# A minibinder interface on a DUF3892 domain-containing protein

The target is a DUF3892 domain-containing protein from Actinomycetota. Its site spans strands, a loop and a helix, with tryptophan and aliphatic side chains lying among polar and charged ones.

Target sequence: MVYITAVHMSEGDGHEHIASVQWRNPLDGNTGTSTTAVMVDWIDDKNGDARVQSMPEDAKVGTVDGTPKHLRSYANGKWTDNLLALPRF

Starting sequence of the 75-residue helical minibinder: SAREAIERRARRIYEDYKDDSAFFFLEFQELLRRLEEAGIIPSERANRIIQVLRERLRSGESVEEVYRLFLRLAQ

In silico complex, binder last:
């Protein structure tokens, strides 16, 4: 499980324009920067668990079909905008 | 064998994440933790291997060099 902590936007401001993300492993504090494609494959094909820290409860990160697939957070069965609220890098 | 299964899983992680060293380490850490939880390796060995791999990646060794080091340490 990782927390997404920042996003890099390319060519626009919507979810489909998240090009890469910074993440942190909360168990050991290690961090990384990974492309959206790596994250999508990890979530879809490797059962990866990505979240955005939020109160009172974290949002999960899922994938949305498109050309290409993109990342979006969700909570309580609904898409949310938590990724777009993250710091930019 | 268990050894062969471990080596197949490690090769898959290397092939999938050879261009993303931080994600490579994330997944190798998960592999070693699962081996520890299954009782296949003791915690001290898992922790030592994890620490060595982290230090080598931080020092600038390639993902390939660190993957091959894992294969030697996991004997």
């Amino acid at each position: 499980m990782v927390y997404i902590t920042a996003v890099h936007m390319s060519e626009g401001d919507g979810h489909e324009h998240i090009a890469s993300v910074q993440w942190r492993n909360p168990l050991d504090g290690n961090t990384g920067t990974s492309t959206t494609a790596v994250m999508v494959d990890w979530i879809d094909d490797k059962n990866g668990d990505a979240r955005v820290q939020s109160m009172p409860e974290d949002a999960k990160v899922g994938t949305v079909d498109g050309t290409p697939k993109h990342l979006r957070s969700y909570a309580n069965g609904k898409w949310t905008d938590n990724l777009l609220a993250l710091p930019r890098f | 064998s268990a050894r062969e299964a471990i080596e197949r899983r490690a090769r898959r992680i290397y092939e999938d994440y050879k261009d993303d060293s931080a994600f490579f380490f994330l997944e190798f850490q998960e592999l070693l933790r699962r081996l520890e939880e299954a009782g296949i390796i003791p915690s001290e060995r898992a922790n030592r291997i994890i620490q060595v791999l982290r230090e080598r990646l931080r020092s600038g060794e390639s993902v390939e060099e660190v993957y091959r080091l894992f294969l030697r340490l996991a004997q």

All structures and effects on binding described here come from computation rather than experiment. Each candidate is made from the current lead, initially the starting design, and its mutations carry forward only if it replaces that lead.

## The polar rim and the strand face

The first candidate carries p.Asp16Glu/p.Arg54Leu. Binder Asp16, in helix 1, forms a salt bridge with target Lys46, and binder Arg54, in helix 3, forms another with target Asp28. Introducing the pair sharply lowers predicted affinity. The binder can no longer be placed reliably on the target. Leucine cannot form a salt bridge and glutamate shifts the acidic group outward, but their effects are not separated here.

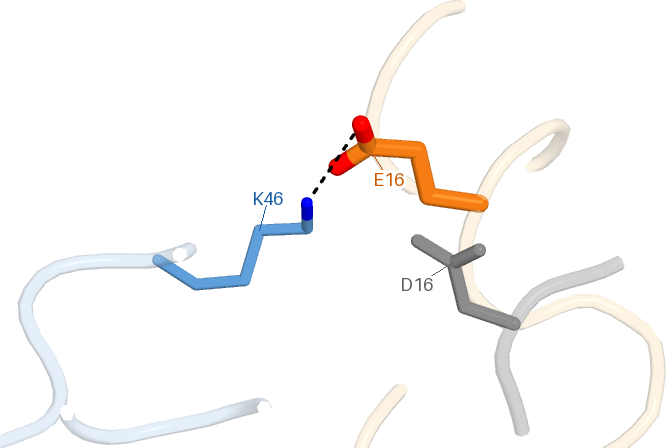
Binder p.Asp16Glu near target Lys46, with the old side chain gray, the new one orange and target residues blue. Only one of the repeated predictions is pictured each time, with dashes for its possible hydrogen bonds; the text counts only contacts that most of the models share.

In helix 2, p.Leu26Asp replaces a leucine that rests against target Val2, Trp23 and Asn25. Following this mutation, the binder is predicted to bind far more weakly. No dependable complex emerges, probably because burying a carboxylate against this largely nonpolar patch is costly.

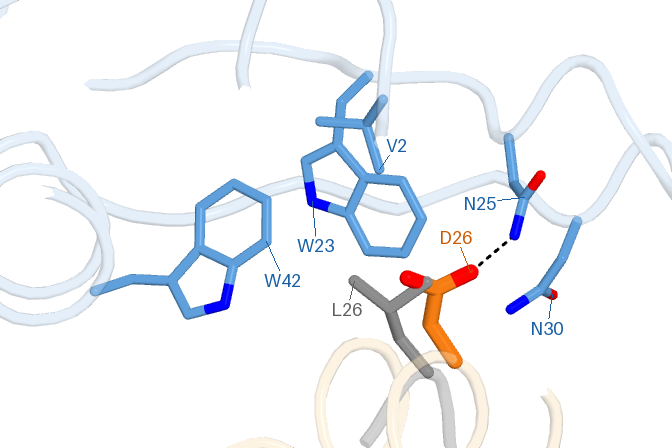
Binder p.Leu26Asp with target Val2, Trp23, Asn25, Asn30 and Trp42.

Also in helix 2, binder Ala22 lies against target Trp23, and binder Gln29 hydrogen-bonds to target Asp28. The candidate carrying p.Ala22Ser/p.Gln29Asp greatly underperforms the current lead in modelled binding. Its contacts are uncertain. Repulsion between the new aspartate and target Asp28 is plausible, although this pair alone cannot exclude a role for the serine.

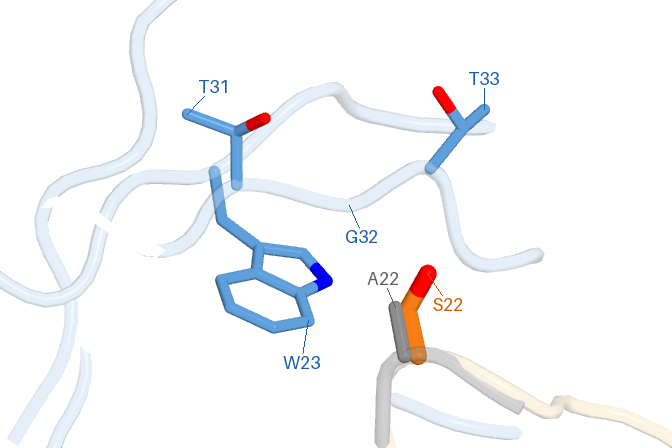
Binder p.Ala22Ser with target Trp23, Thr31, Gly32 and Thr33.

The mutation p.Ala22Ile enlarges the binder side chain that meets target Trp23. According to the prediction, this variant binds far worse than the current lead. Its position on the target is unresolved, suggesting that a β-branched side chain does not fit where the alanine methyl sits.

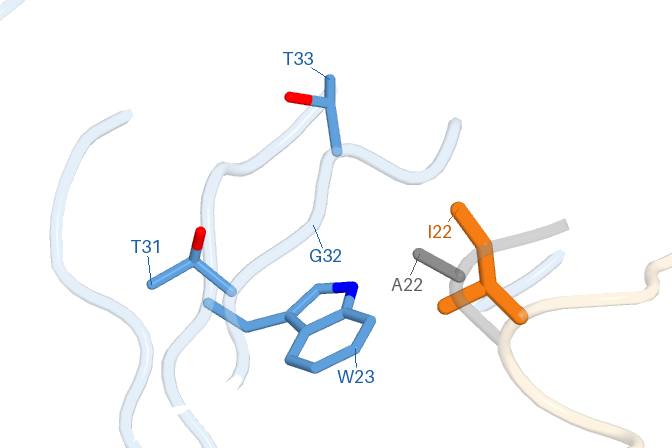
Binder p.Ala22Ile beside target Trp23 and Thr31 to Thr33.

Binder Glu27, in helix 2, hydrogen-bonds to target Trp42, while binder Arg54 pairs with target Asp28. Changing both, p.Glu27Lys/p.Arg54Lys greatly weakens predicted binding. No trustworthy bound arrangement results. Lysine at 27 cannot accept a hydrogen bond from the indole, and lysine at 54 keeps the charge but lacks arginine's reach and shape, so either could contribute.

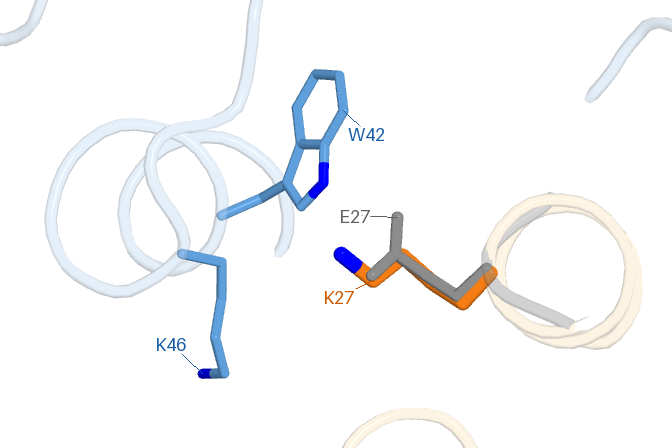
Binder p.Glu27Lys, superimposed on the earlier design's pose, with target Trp42 and Lys46.

Binding is next computed for p.Ala22Ser alone, at the contact with target Trp23, and the mutation neither helps nor hurts appreciably. Serine keeps that contact, apparently being small enough to fit, but is not carried forward. Its neutrality points to p.Gln29Asp as the likely source of the earlier pair's loss.

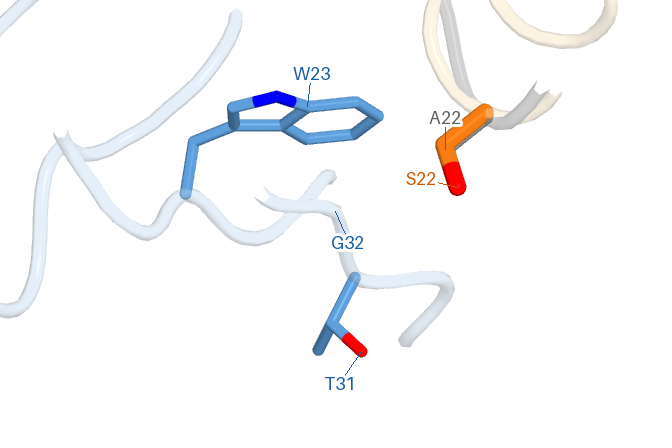
Binder p.Ala22Ser with target Trp23, Thr31 and Gly32.

The mutation p.Arg54Met removes the binder charge that pairs with target Asp28. Introducing it sharply lowers predicted affinity. The binding mode becomes uncertain. Because methionine is also long and flexible, the result suggests that arginine's charged head matters, consistent with both earlier candidates that replace it.

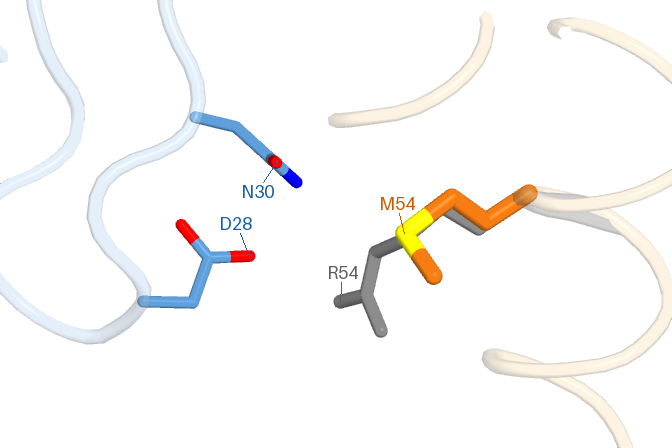
Binder p.Arg54Met, superimposed on the earlier design's pose, with target Asp28 and Asn30.

## The hydrophobic centre and its surroundings

In helix 2, p.Phe23Met replaces a binder ring that contacts target Trp23, Ser34, Val38, Met39 and Trp42. Following this mutation, the binder is predicted to bind far more strongly, and it becomes the current lead. Methionine touches only target Trp23 and Trp42, but binder Leu26 and Glu27 now also pack against Trp42. A slimmer, flexible side chain may let the helix settle better against the tryptophans.

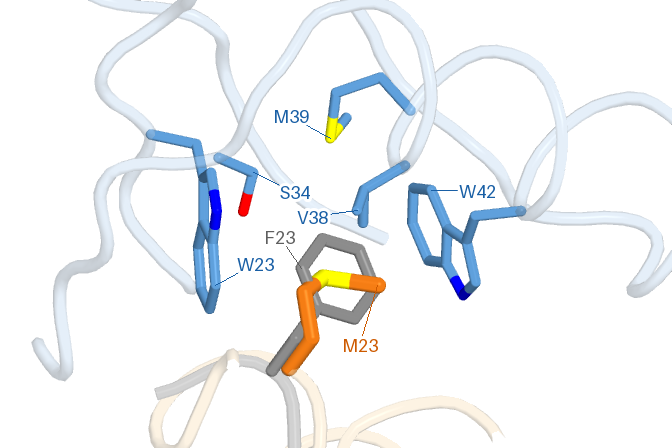
Binder p.Phe23Met with target Trp23, Ser34, Val38, Met39 and Trp42.

Binder Asp20, in the loop before helix 2, hydrogen-bonds to target Ser34, and binder Phe25 grazes target Asp28 and Asn30. The candidate carrying p.Asp20Glu/p.Phe25Pro falls far below the current lead in modelled binding. Its interface cannot be assigned reliably. Proline may distort helix 2, and the longer acid may misplace the hydrogen bond, but neither effect is isolated.

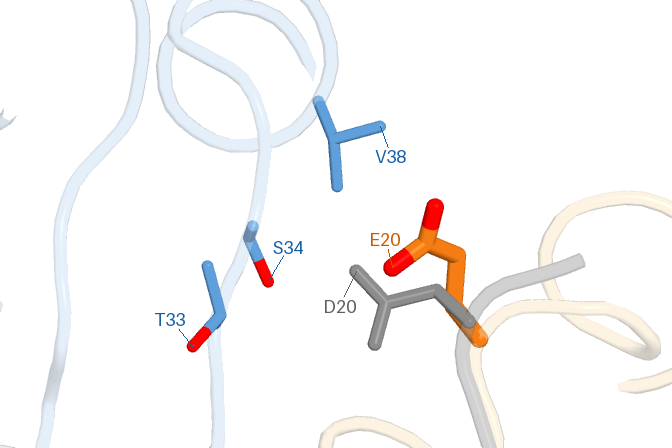
Binder p.Asp20Glu with target Thr33, Ser34 and Val38.

In helix 4, p.Tyr67Lys changes a binder residue with no persistent target contact. According to the prediction, the variant binds worse than the current lead. Lysine makes no lasting contact either, yet binder Glu27 loses its packing against target Trp42. An indirect effect through the helical bundle is possible, though the contacts do not reveal how.

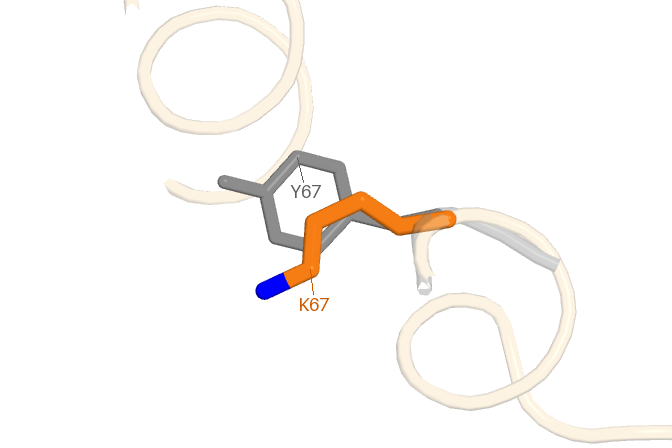
Binder p.Tyr67Lys, with no target residue near enough to draw.

At the binder alanine facing target Trp23, p.Ala22Gln weakens predicted binding. Glutamine retains that contact, reaches target Gly32 and hydrogen-bonds to the backbone of target Thr33, while binder Met23 gains contact with target Val38. However, binder Asp16 now merely packs against target Lys46 without a salt bridge, binder Tyr17 leaves target Val38, and binder Asp20 loses its bond to target Ser34. The longer side chain appears to gain local contacts by displacing the neighbouring interface.

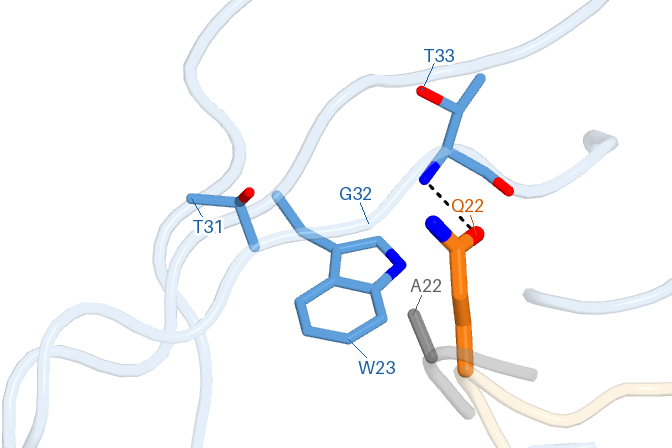
Binder p.Ala22Gln with target Trp23, Thr31, Gly32 and Thr33.

The mutation p.Asp20Ala removes the binder carboxylate that bonds to target Ser34. Binding is computed for this change, which hurts it severely. The candidate has no well-defined placement. Alanine's side chain cannot hydrogen-bond, so the loop probably loses an anchor.

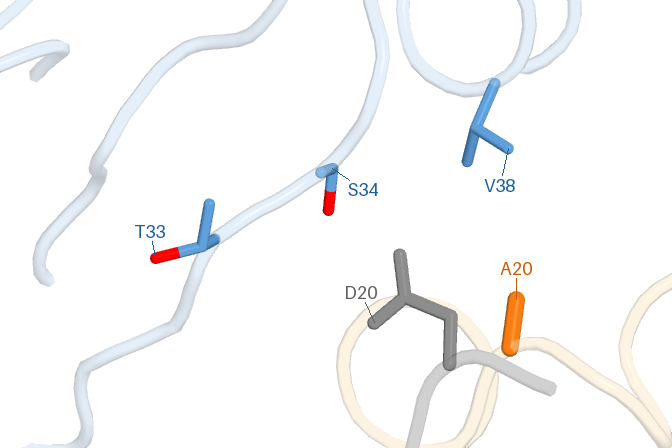
Binder p.Asp20Ala with target Thr33, Ser34 and Val38.

With p.Ala22Phe, an aromatic ring replaces the binder methyl group next to target Trp23. Introducing it greatly lowers predicted affinity. No reliable complex is obtained. As with isoleucine, crowding probably outweighs any benefit from added hydrophobic surface.

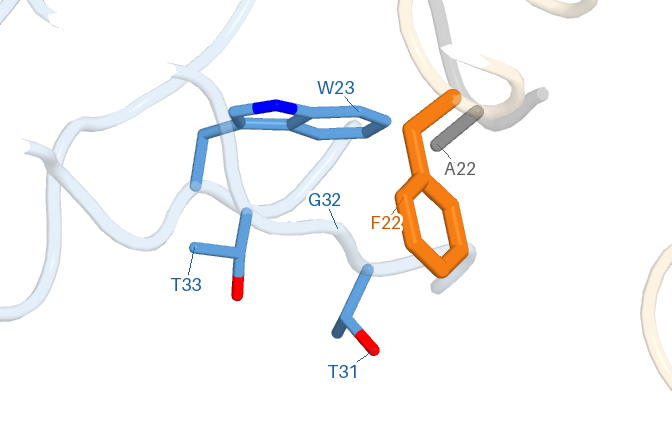
Binder p.Ala22Phe beside target Trp23 and Thr31 to Thr33.

The pair p.Ala22Ser/p.Ala74Ile alters the same contact with target Trp23 and a helix 4 position that does not stably engage the target. Following these mutations, the binder is expected to bind about as strongly as before, and neither is retained. Serine stays against Trp23 and adds a hydrogen bond to the backbone of target Thr31, while isoleucine gains no lasting contact. The new bond may only repay the cost of desolvating the hydroxyl.

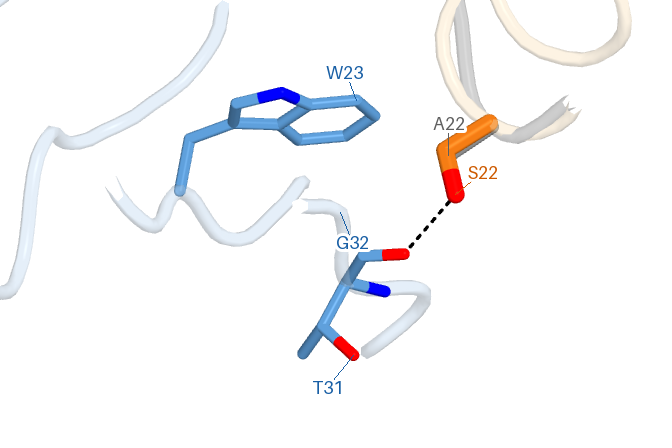
Binder p.Ala22Ser beside target Trp23, Thr31 and Gly32.

## The edges along binder helices 1 and 2

Binder Phe25 only brushes target Asp28 and Asn30. The candidate carrying p.Phe25Leu underperforms the current lead in modelled binding. Leucine keeps just a glancing contact with Asn30. The ring may cover this edge better or support the binder's own fold, but such light contacts do not fully explain the loss.

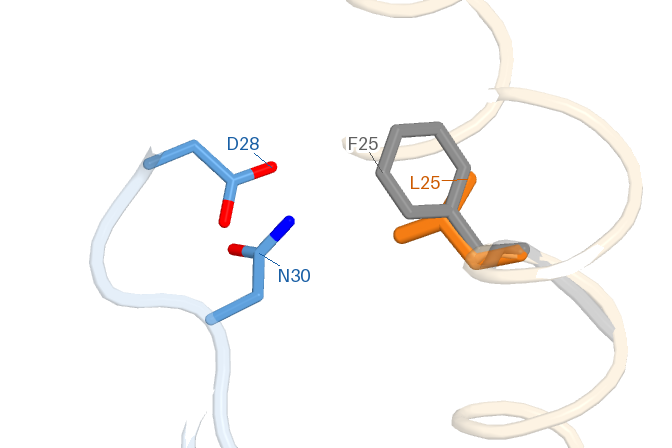
Binder p.Phe25Leu with target Asp28 and Asn30.

The mutation p.Gln29Gly deletes a binder side chain that, in the current lead, hydrogen-bonds to target Asn25 and Asp28. According to the prediction, the variant binds much like the lead, which stays in place. Glycine has no consistent contact, so these bonds seem to add little net benefit. The earlier loss with aspartate here is therefore better explained by added negative charge than by removal of glutamine.

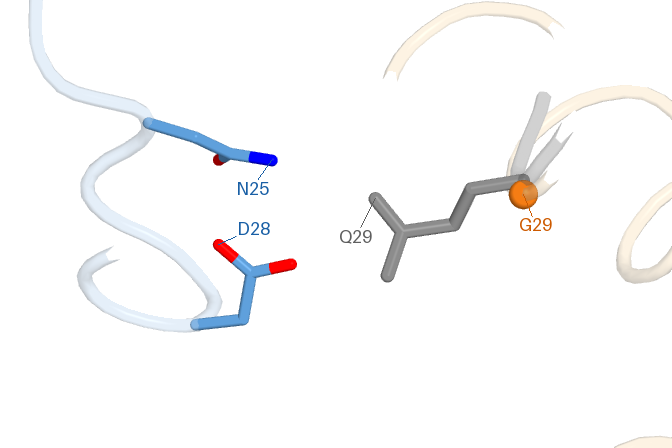
Binder p.Gln29Gly with target Asn25 and Asp28.

Binder Arg12, in helix 1, sits close to the like charge of target Lys46. The mutation p.Arg12Trp weakens predicted binding. The tryptophan and binder Tyr17 both pack against Lys46, but binder Asp16 now approaches target Asp41. Relief of one repulsion may thus be outweighed by the creation of another.

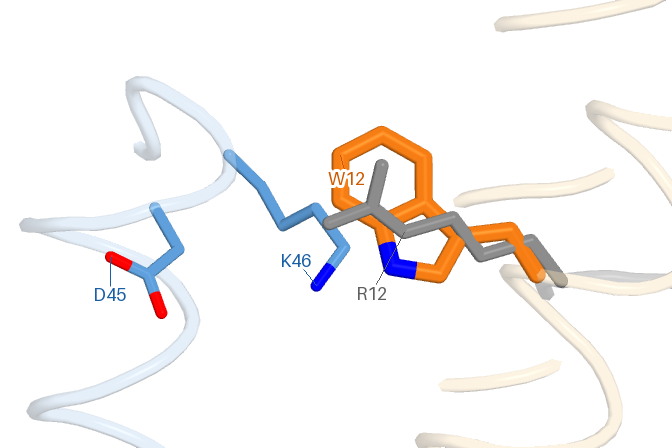
Binder p.Arg12Trp with target Asp45 and Lys46.

The pair p.Arg9Ile/p.Ala22Gly changes a helix 1 arginine with no regular target contact and the alanine that meets target Trp23. Binding is computed for the combination, which helps, and this candidate becomes the current lead. Isoleucine remains unengaged, glycine only skims target Trp23 and Thr31, and binder Glu27 loses its packing against target Trp42 while keeping the hydrogen bond. Less crowding at position 22 would fit the other substitutions there, but the contacts do not explain the gain, and neither mutation can be credited alone.

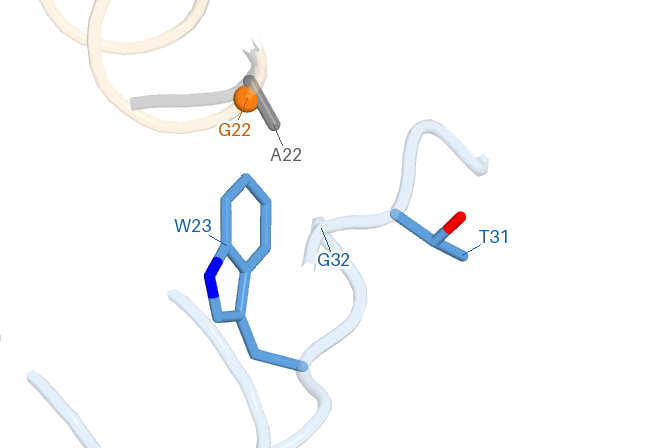
Binder p.Ala22Gly with target Trp23, Thr31 and Gly32.

## The interface as a whole

The best design overall carries p.Arg9Ile/p.Ala22Gly/p.Phe23Met. It is predicted to bind far better than the starting design, and its interface is modelled with confidence.

Final sequence: SAREAIERIARRIYEDYKDDSGMFFLEFQELLRRLEEAGIIPSERANRIIQVLRERLRSGESVEEVYRLFLRLAQ

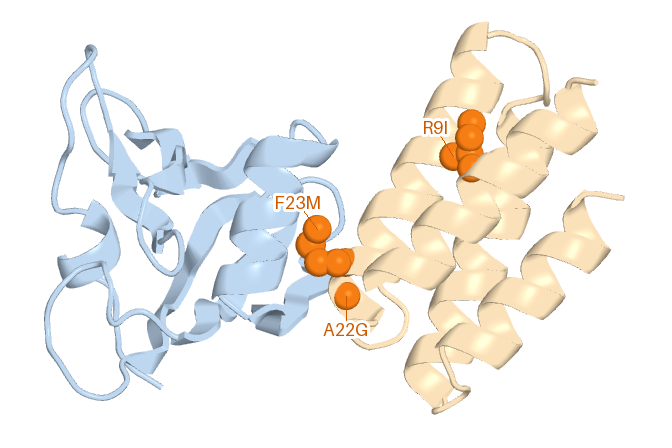
The final complex, with the target pale blue, the binder pale orange and side chains that differ from the start as orange spheres.

The predictions favor a binder whose helix 2 lays nonaromatic, hydrophobic side chains against target Trp23 and Trp42: flexible methionine at 23 and leucine at 26, which also covers target Val2 and Asn25. Binder position 22 is best kept small. Alanine and serine perform alike, and glycine appears in the best design together with Ile9.

Around this centre, the predictions favor binder Asp20 for its hydrogen bond to target Ser34 and binder Arg54 for its salt bridge to target Asp28. Binder Asp16, Tyr17, Glu27 and Arg58 contact target Lys46, Val38, Trp42 and Asn30, respectively, though none is tested alone. Binder Phe25, which packs against target Asn30 in the final model, is preferred to leucine, and binder Arg12 and Tyr67 fare better than their tested replacements. The side chain of binder Gln29 appears dispensable.

The predictions disfavor bulky or branched residues at binder position 22, an acid at 26 and probably at 29, and nonpolar replacements at 20 or 54. Additional contacts at one position offer no predicted advantage when they unsettle the rest of the interface.